# Design review: a nanobody against a UPF0033 domain-containing protein

The target is a UPF0033 domain-containing protein, or one domain of it. The site is a largely helical surface with an adjoining loop, and the binder is a 122-residue nanobody.

Target sequence: MTHHLQVLGYVCPFPVVEAEKAMANLAPGDELVIDFDCTQATESLPRWAMQHGYRVTAFEQTGDAQWRIRIQKAS

Starting nanobody: EVQLVESGGGLVQAGGSLRLFCAASGFTSSIRTTAWLRQAPGKRREWVAMILSSGFTLYADSVKDRFTISRDNAKNTVSLQMNSLKPEDTAIYFCAAHAEVPGRGNPGFAHWGQGTQVTVSS

Structure prediction before any mutation:
């Protein structure tokens, strides 16, 4: 299952706060796709995923100061 | 109802250290995220450090590697260790607790302390 989280316009540090809330509602094996434009989140989201044992499956820049990261909840 | 009380502010020389404390009382089991923010005269309030319920920590770039946020669940306190202080760190420091606020845009903090003054002299 893939869940999309749109946090464009969220100031740092709130993208990671919303990612943690969204991931808590997902089942093991589900994927969270996050669109964000907070530059700090390019460091904090991968680090947050690693600390929880989640798997980063993709990370790309999608625009000027805009990114998308795909994180799979561990199965 | 959550109540937050800051302490530990004061006057310190540049290069010095200070430790702030935030004591939480009331319905503390509802607190998911605690943050320190600061406001210098004539400036917008800015976030400084945050600790999530999971223990994950975040820092503003301006304080990274100098400040450390930590939590003591037994005492319902969150602290901010501030090292290598600079005159630009002078501000009123606020403890805030994140509540889930409905809506889009900039989610906010529902609970705030009164603030504690930190003054760093050169």
């Amino acid at each position: 299952m893939t869940h999309h989280l749109q946090v464009l316009g969220y100031v740092c540090p709130f993208p990671v706060v919303e990612a943690e809330k969204a991931m808590a509602n997902l089942a093991p094996g589900d994927e969270l796709v996050i669109d964000f434009d907070c530059t700090q989140a390019t460091e904090s989201l991968p680090r947050w995923a690693m600390q929880h044992g989640y798997r980063v499956t993709a990370f790309e820049q999608t625009g000027d100061a805009q990114w998308r990261i795909r994180i799979q909840k561990a199965s | 109802e959550v109540q937050l009380v800051e302490s530990g502010g004061g006057l310190v020389q540049a290069g010095g250290s200070l430790r702030l404390f935030c004591a939480a009382s009331g319905f503390t089991s509802s607190i998911r995220t605690t943050a320190w923010l600061r406001q210098a005269p004539g400036k917008r309030r800015e976030w400084v450090a945050m600790i999530l319920s999971s223990g994950f920590t975040l820092y503003a770039d301006s304080v990274k590697d100098r400040f450390t946020i930590s939590r003591d669940n037994a005492k319902n306190t969150v602290s901010l260790q501030m090292n290598s202080l600079k005159p630009e760190d002078t501000a009123i420091y606020f403890c805030a607790a994140h509540a889930e606020v409905p809506g889009r845009g900039n989610p906010g903090f529902a609970h705030w302390g009164q603030g504690t003054q930190v003054t760093v002299s050169s």

All structures are computed rather than measured, so every effect on binding is a prediction. Numbering is sequential along each chain, not by an antibody scheme.

Target Pro13, Phe14, Val16 and Val17 form a hydrophobic patch, bordered by charged Glu20, Lys21 and Arg47. The nanobody starts out engaging the site through its CDR2 and CDR3 loops and framework Trp47. Each trial modifies the parent, the best design so far. Residues belong to the binder unless marked as the target's.

## 1. R32D+F56M

Arg32 in CDR1 grazes target Lys21, while Phe56 in CDR2 rests against target Val16, Ser44, Arg47, Trp48 and Gln51. The variant ranks far lower than the parent and has no reliable pose. Methionine may fill this niche less well than a flat ring, though the charge reversal could also matter.

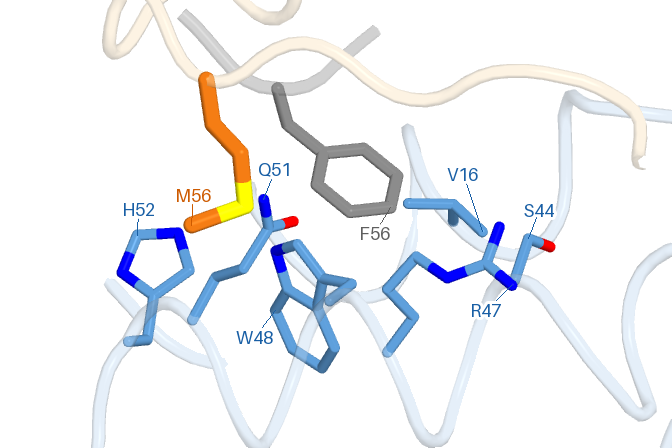
F56M (old side chain gray, new orange) is shown with target Val16, Arg47 and Trp48 (blue). Dashes in these pictures mark polar contacts in a single prediction; the description keeps to bonds found in a majority of the models.

## 2. F56D+N106H+P107S

Phe56 occupies the niche by target Trp48. In CDR3, Asn106 brushes target Gly9 and Tyr10, and Pro107 lies against target Tyr10 and Phe14. This combination ranks far lower, with no dependable placement. Making two nonpolar contact residues polar probably costs packing at both spots.

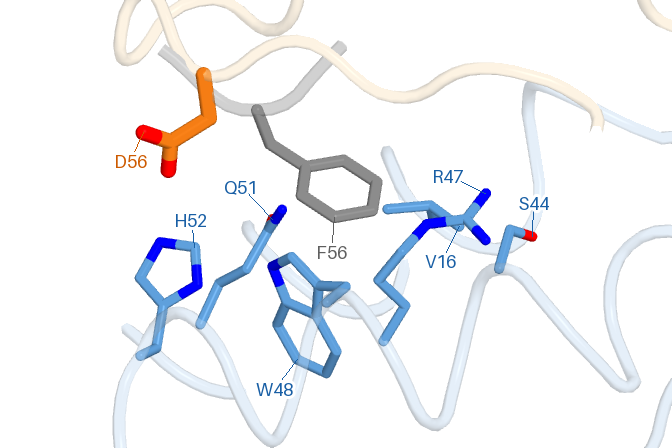
F56D appears beside target Val16, Arg47 and Trp48.

## 3. L52D+E100A+R104Q

Leu52 in CDR2 leans on target Glu20, while CDR3's Glu100 and Arg104 skim target Lys21 and Tyr10, respectively. The result ranks far lower and its pose is uncertain. Repulsion between Asp52 and target Glu20 is one plausible cause.

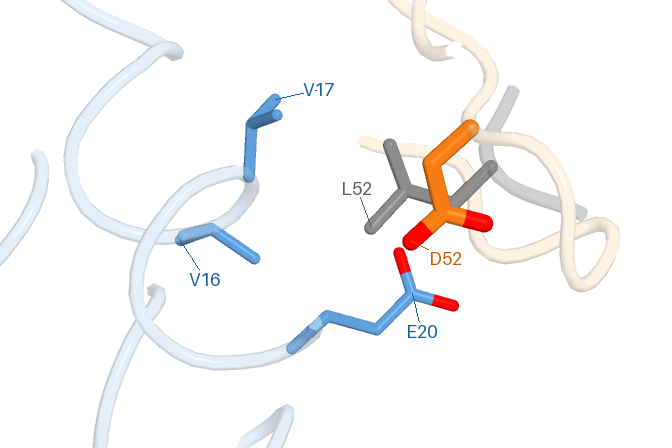
L52D is drawn with target Val16, Val17 and Glu20.

## 4. S54D+F56Y

Ser54 in CDR2 hydrogen-bonds to target Glu20, near Phe56's niche. The pair ranks far lower, yielding no convincing complex. Aspartate likely sets a negative charge against the glutamate in place of a donor, and tyrosine's hydroxyl may crowd the niche.

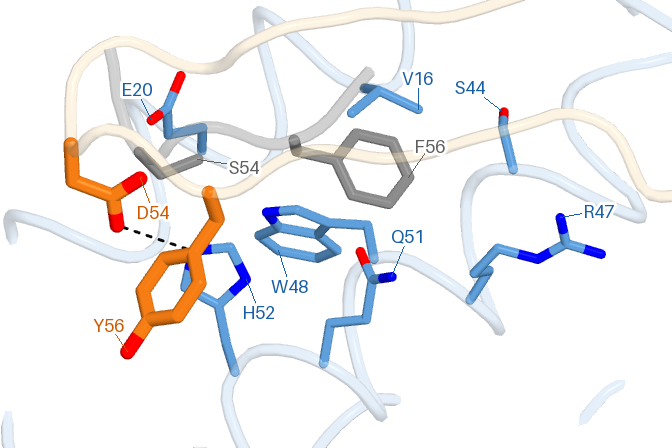
S54D+F56Y is shown with target Glu20, Arg47, Trp48 and His52.

## 5. G105D+N106S+F109Y

Gly105 and Asn106 lightly touch target Tyr10, and Phe109, also in CDR3, meets target Phe14. The design ranks far lower, without a trustworthy pose. Losing glycine's flexibility might distort the loop, but the cause is unresolved.

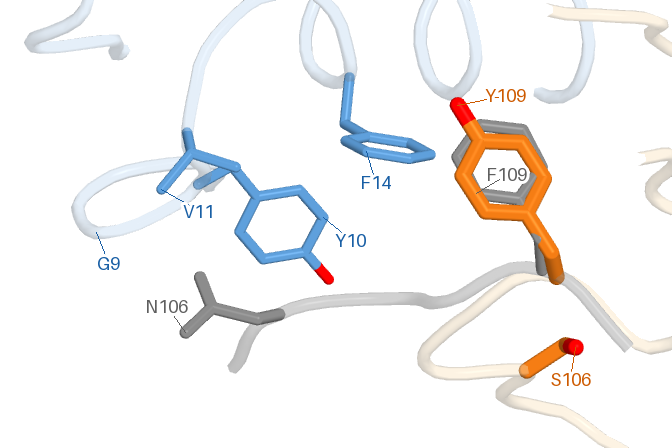
N106S+F109Y is laid onto the parent's pose near target Tyr10 and Phe14.

## 6. T33Y+S53K+P102T

Thr33 in CDR1, Ser53 in CDR2 and Pro102 in CDR3 all lack lasting target contacts. The variant ranks higher and becomes the parent.

Tyr33 reaches target Phe14 and Val17, Lys53 grazes target Glu20, and Thr102 stays uninvolved. Phe56 loses contact with target Ser44. Fuller coverage of the hydrophobic patch and a positive charge near the glutamate may both help.

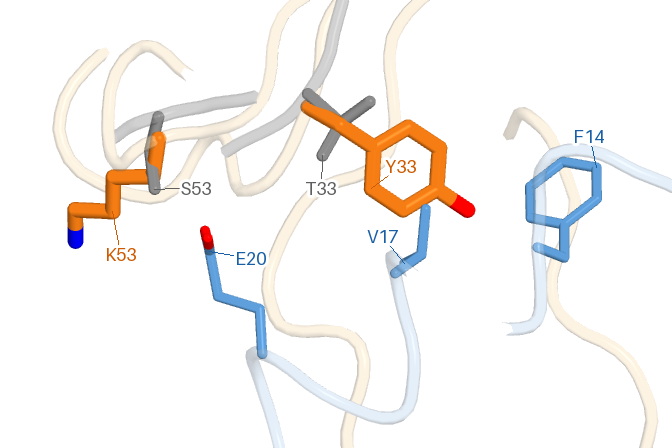
T33Y+S53K appears with target Phe14, Val17 and Glu20.

## 7. T28I+Y33M

Thr28 in CDR1 makes no stable contact, whereas Tyr33 covers target Phe14 and Val17. This pair ranks higher, and both replacements carry forward.

Met33 keeps the same partners, and Ile28 gains none. Arg32 now packs against target Lys21, the Lys53 backbone hydrogen-bonds to target Glu20, and Ser54 bonds to target His52. Met50 releases target Phe14, and Leu58 releases target Val16. Flexible methionine may let CDR2 settle toward the site's polar edge, though Ile28 could contribute.

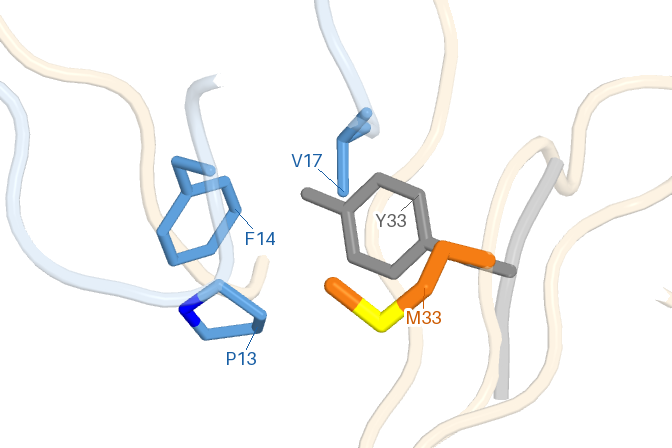
Y33M is drawn beside target Pro13, Phe14 and Val17.

## 8. M33Y+H98D

Met33 and CDR3's His98 both contact target Phe14 and Val17, and His98 also hydrogen-bonds to target Lys21. The variant ranks lower.

Tyr33 retains its partners, but Asp98 makes no lasting contact, despite a charge that could suit the lysine. The two hydrogen bonds gained in trial 7 disappear, as does Phe56's contact with target Ser44. Losses in both CDR2 and CDR3 probably contribute.

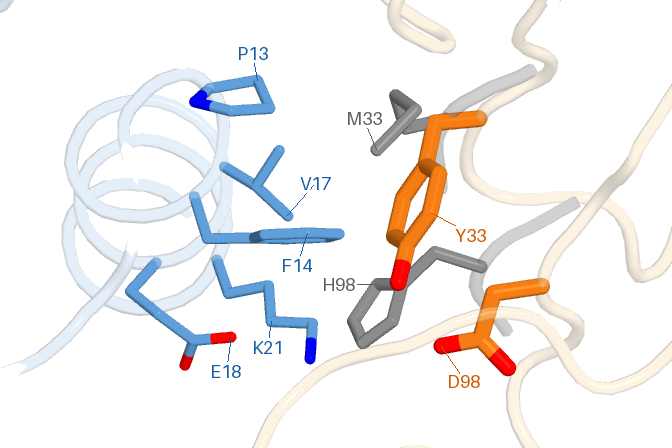
M33Y+H98D is shown with target Phe14, Val17 and Lys21.

## 9. M33Y+E100S+G108Y

Met33 sits on target Phe14 and Val17, Glu100 has no persistent partner, and Gly108 in CDR3 skims target Phe14. Together the replacements rank far lower.

Local contacts look unchanged, so Tyr108 adds bulk without extra packing. CDR2 loses the same contacts as in trial 8, which suggests an effect of Tyr33. Replacing glycine may also strain CDR3.

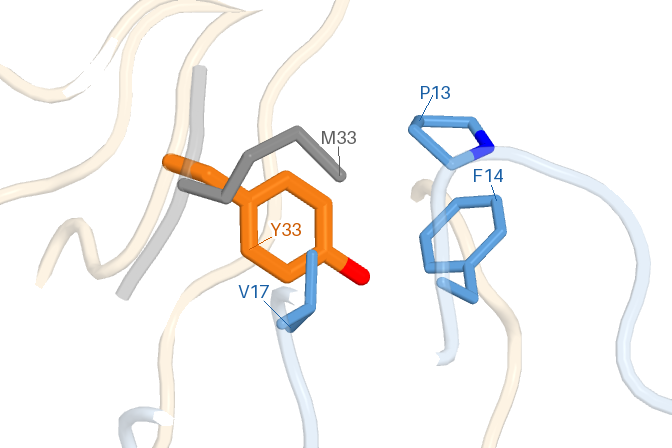
M33Y appears beside target Pro13, Phe14 and Val17.

## 10. M33Y+E100S+A110S

Met33 covers target Phe14 and Val17, while Glu100 and Ala110 in CDR3 hold no regular contacts. This design ranks lower.

Tyr33 covers the same residues, neither serine engages, and the CDR2 losses recur. Their appearance with three different sets of companion replacements suggests that methionine seats this parent better than tyrosine. The smaller drop than in trial 9 also casts suspicion on G108Y.

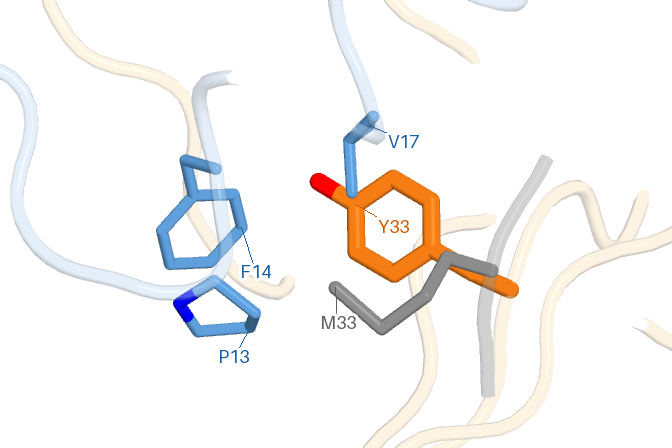
M33Y is drawn with target Pro13, Phe14 and Val17.

## 11. M33T+H98L

Met33 and His98 share target Phe14 and Val17, with His98 also bonding to target Lys21. The pair ranks far lower.

Thr33 and Leu98 only brush target Val17, and Ser54 loses its bond to target His52. Threonine is probably too short to cover the patch, and leucine's side chain cannot hydrogen-bond. New contacts from Leu52 and Leu58 to target Val16 apparently fail to compensate.

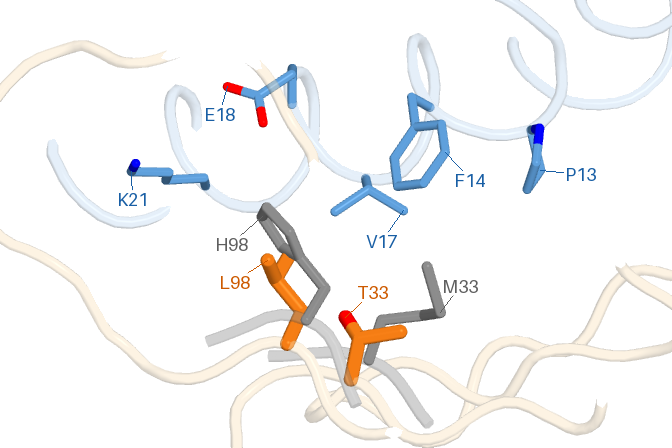
M33T+H98L is shown near target Phe14, Val17 and Lys21.

## 12. F56M+T57M+P107V

Phe56 fills its niche, the neighboring Thr57 backbone hydrogen-bonds to target Arg47, and Pro107 meets target Tyr10 and Phe14. The variant ranks far lower and cannot be placed reliably. Removing both rings may sacrifice shape fit and loop rigidity.

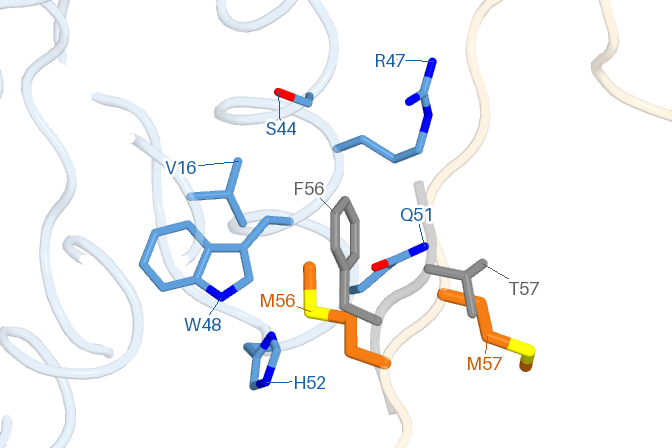
F56M+T57M appears with target Val16, Arg47 and Trp48.

## 13. M50L+S54D+G108S

Met50 in CDR2 contacts target Pro13, Ser54 hydrogen-bonds to target Glu20 and His52, and Gly108 grazes target Phe14. The result ranks far lower, with no clear pose. As in trial 4, an acid facing the glutamate is a likely liability.

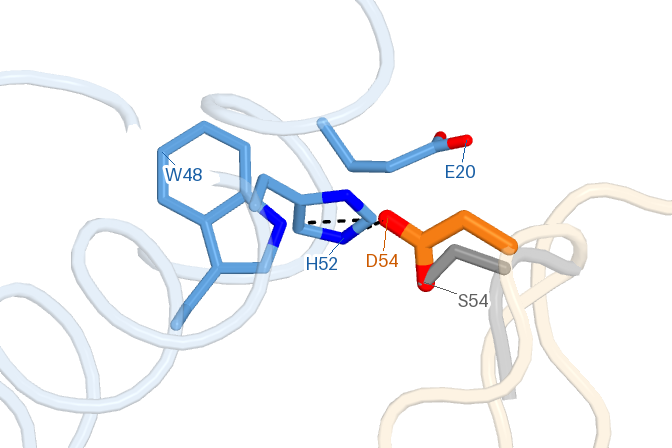
S54D is drawn with target Glu20, Trp48 and His52.

## 14. S54E+F56Y

Ser54 bonds to target Glu20 and His52, while Phe56 rests on target Val16, Ser44, Arg47 and Trp48. This pair ranks far lower, and no credible pose emerges. A longer acid presumably meets the same repulsion, although its effect cannot be separated from F56Y's.

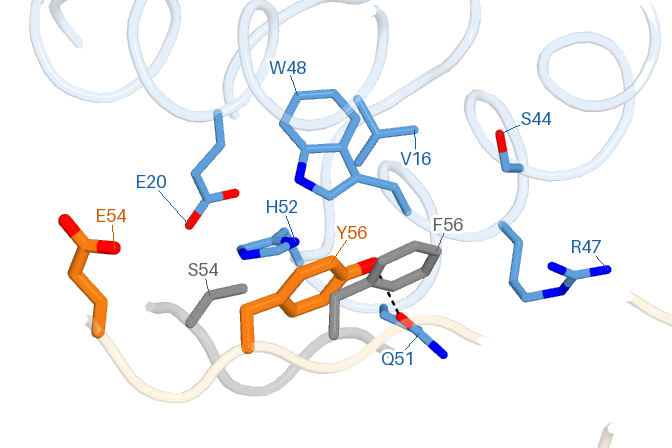
S54E+F56Y is shown beside target Glu20, Arg47, Trp48 and His52.

## 15. E100S+F109Y+A110S

Phe109 lies against target Phe14, while Glu100 and Ala110 have no stable partners. The variant ranks higher and takes over as parent.

Tyr109 preserves the aromatic contact, Ser100 grazes target Lys21, and Ser110 remains unengaged. His98 gains packing against that lysine, so a subtle CDR3 adjustment may explain the gain. All three replacements also occur in lower-ranked variants (trials 5 and 10), showing that a group's outcome need not apply to each member.

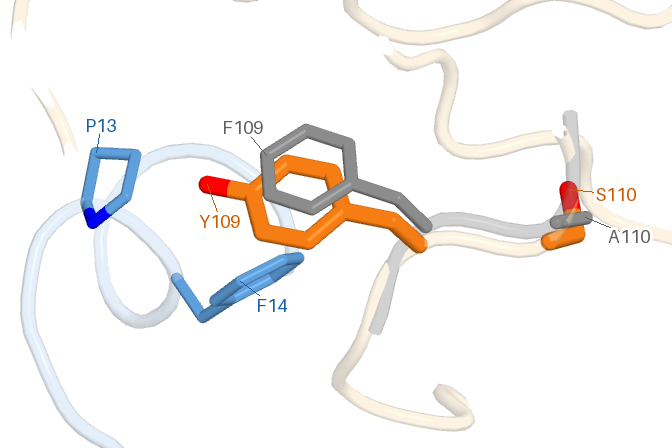
F109Y+A110S appears near target Pro13 and Phe14.

## 16. R104W+G105R+N106K

Of these CDR3 residues, only Gly105 touches the target, lightly, at its Tyr10. The design ranks about level with the parent, which is retained. None of the new residues holds a contact, so this stretch probably faces solvent. Glycine at 105 appears dispensable, weakening the flexibility explanation for trial 5.

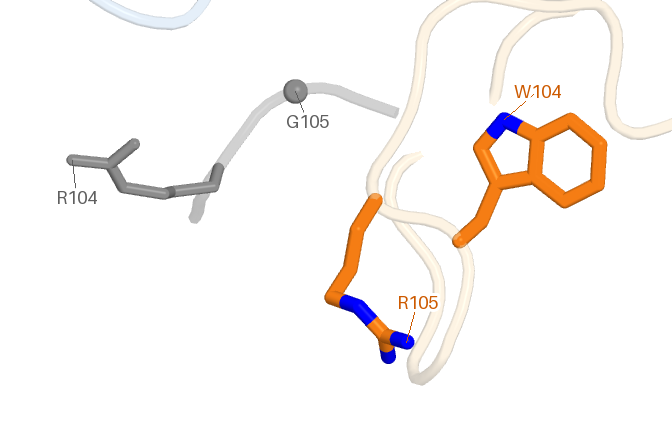
R104W+G105R is shown with the parent laid onto the new pose and no target residue close enough to draw.

## 17. M33V+S100Q+P107V

Met33 contacts target Phe14 and Val17, Ser100 brushes target Lys21, and Pro107 contacts target Tyr10 and Phe14. The combination ranks far lower and lacks a reliable pose. Valine may offer neither methionine's reach nor proline's backbone constraint.

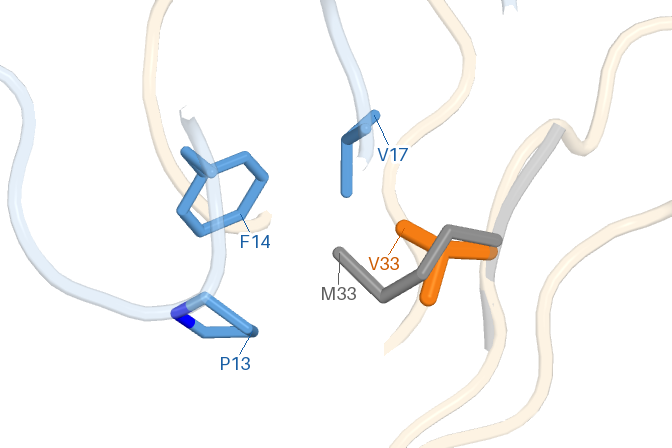
M33V is drawn beside target Pro13, Phe14 and Val17.

## 18. M50Y+G103Q+Y109L

Met50 rests on target Pro13 and Tyr109 on target Phe14, while CDR3's Gly103 has no regular partner. This variant ranks far lower.

Tyr50 and Leu109 keep those contacts, and Gln103 adds none. However, Leu58 leaves target Pro13 and Ser44, and Tyr59 loses its backbone hydrogen bond to target Gln40. The bulkier Tyr50 may push the neighboring strand away from the target.

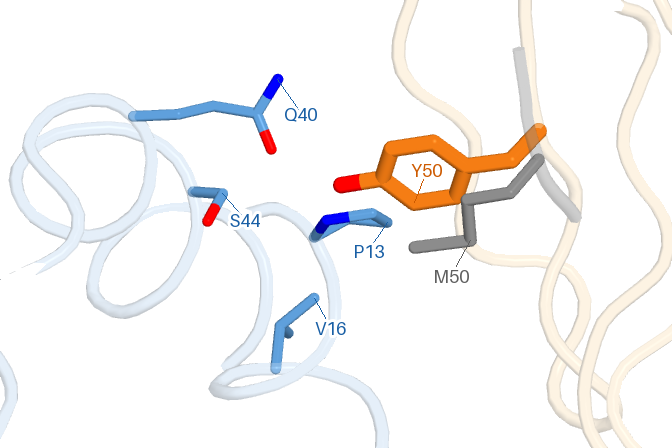
M50Y appears with target Pro13, Val16, Gln40 and Ser44.

## 19. L52I+T57Y

Leu52 packs against target Val17 and Glu20, and the Thr57 backbone bonds to target Arg47. The pair ranks far lower.

Ile52 keeps only the glutamate contact, and Tyr57 merely grazes the arginine. Lys53 loses its backbone bond to target Glu20, while Leu58 and His98 leave target Pro13 and Val17, respectively. Altered branching at 52 or added bulk at 57 probably unseats CDR2.

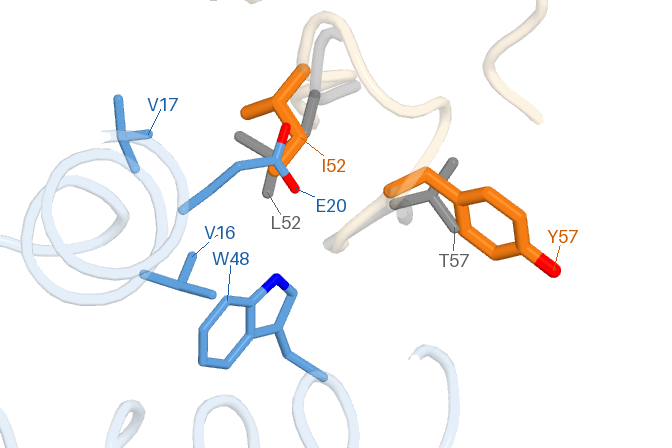
L52I+T57Y is shown with target Val16, Val17, Glu20 and Trp48.

## The final design and what the target wants

The best design comes from trial 15 and carries T28I+T33M+S53K+E100S+P102T+F109Y+A110S. It ranks far higher than the start, with a confidently predicted interface.

Final sequence: EVQLVESGGGLVQAGGSLRLFCAASGFISSIRMTAWLRQAPGKRREWVAMILKSGFTLYADSVKDRFTISRDNAKNTVSLQMNSLKPEDTAIYFCAAHASVTGRGNPGYSHWGQGTQVTVSS

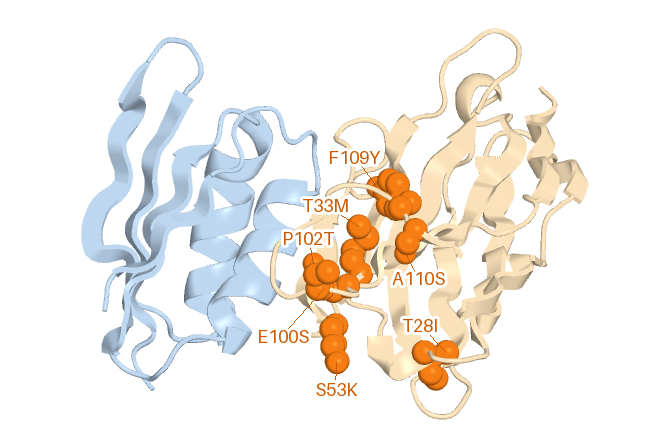
The final complex shows the target in pale blue, the binder in pale orange, and side chains changed from the start as orange spheres.

The predictions favor close nonpolar coverage of the target's hydrophobic patch. Met33 and His98 cover target Phe14 and Val17, with histidine also hydrogen-bonding to target Lys21. Pro107 and an aromatic residue at 109 add packing on target Phe14, while Trp47, Met50 and Leu58 surround target Pro13.

In CDR2, they favor leucine at 52, a small neutral hydrogen-bond donor at 54 facing target Glu20, and phenylalanine at 56. The backbones of Lys53, Thr57 and Tyr59 are best kept within bonding reach of target Glu20, Arg47 and Gln40, respectively.

Because no replacement is tested alone, the cautions are inferences. The predictions argue against acids at 52, 54 or 98, short branched residues at 33, bulky rings at 50, 57 or 108, and replacing Phe56 or Pro107.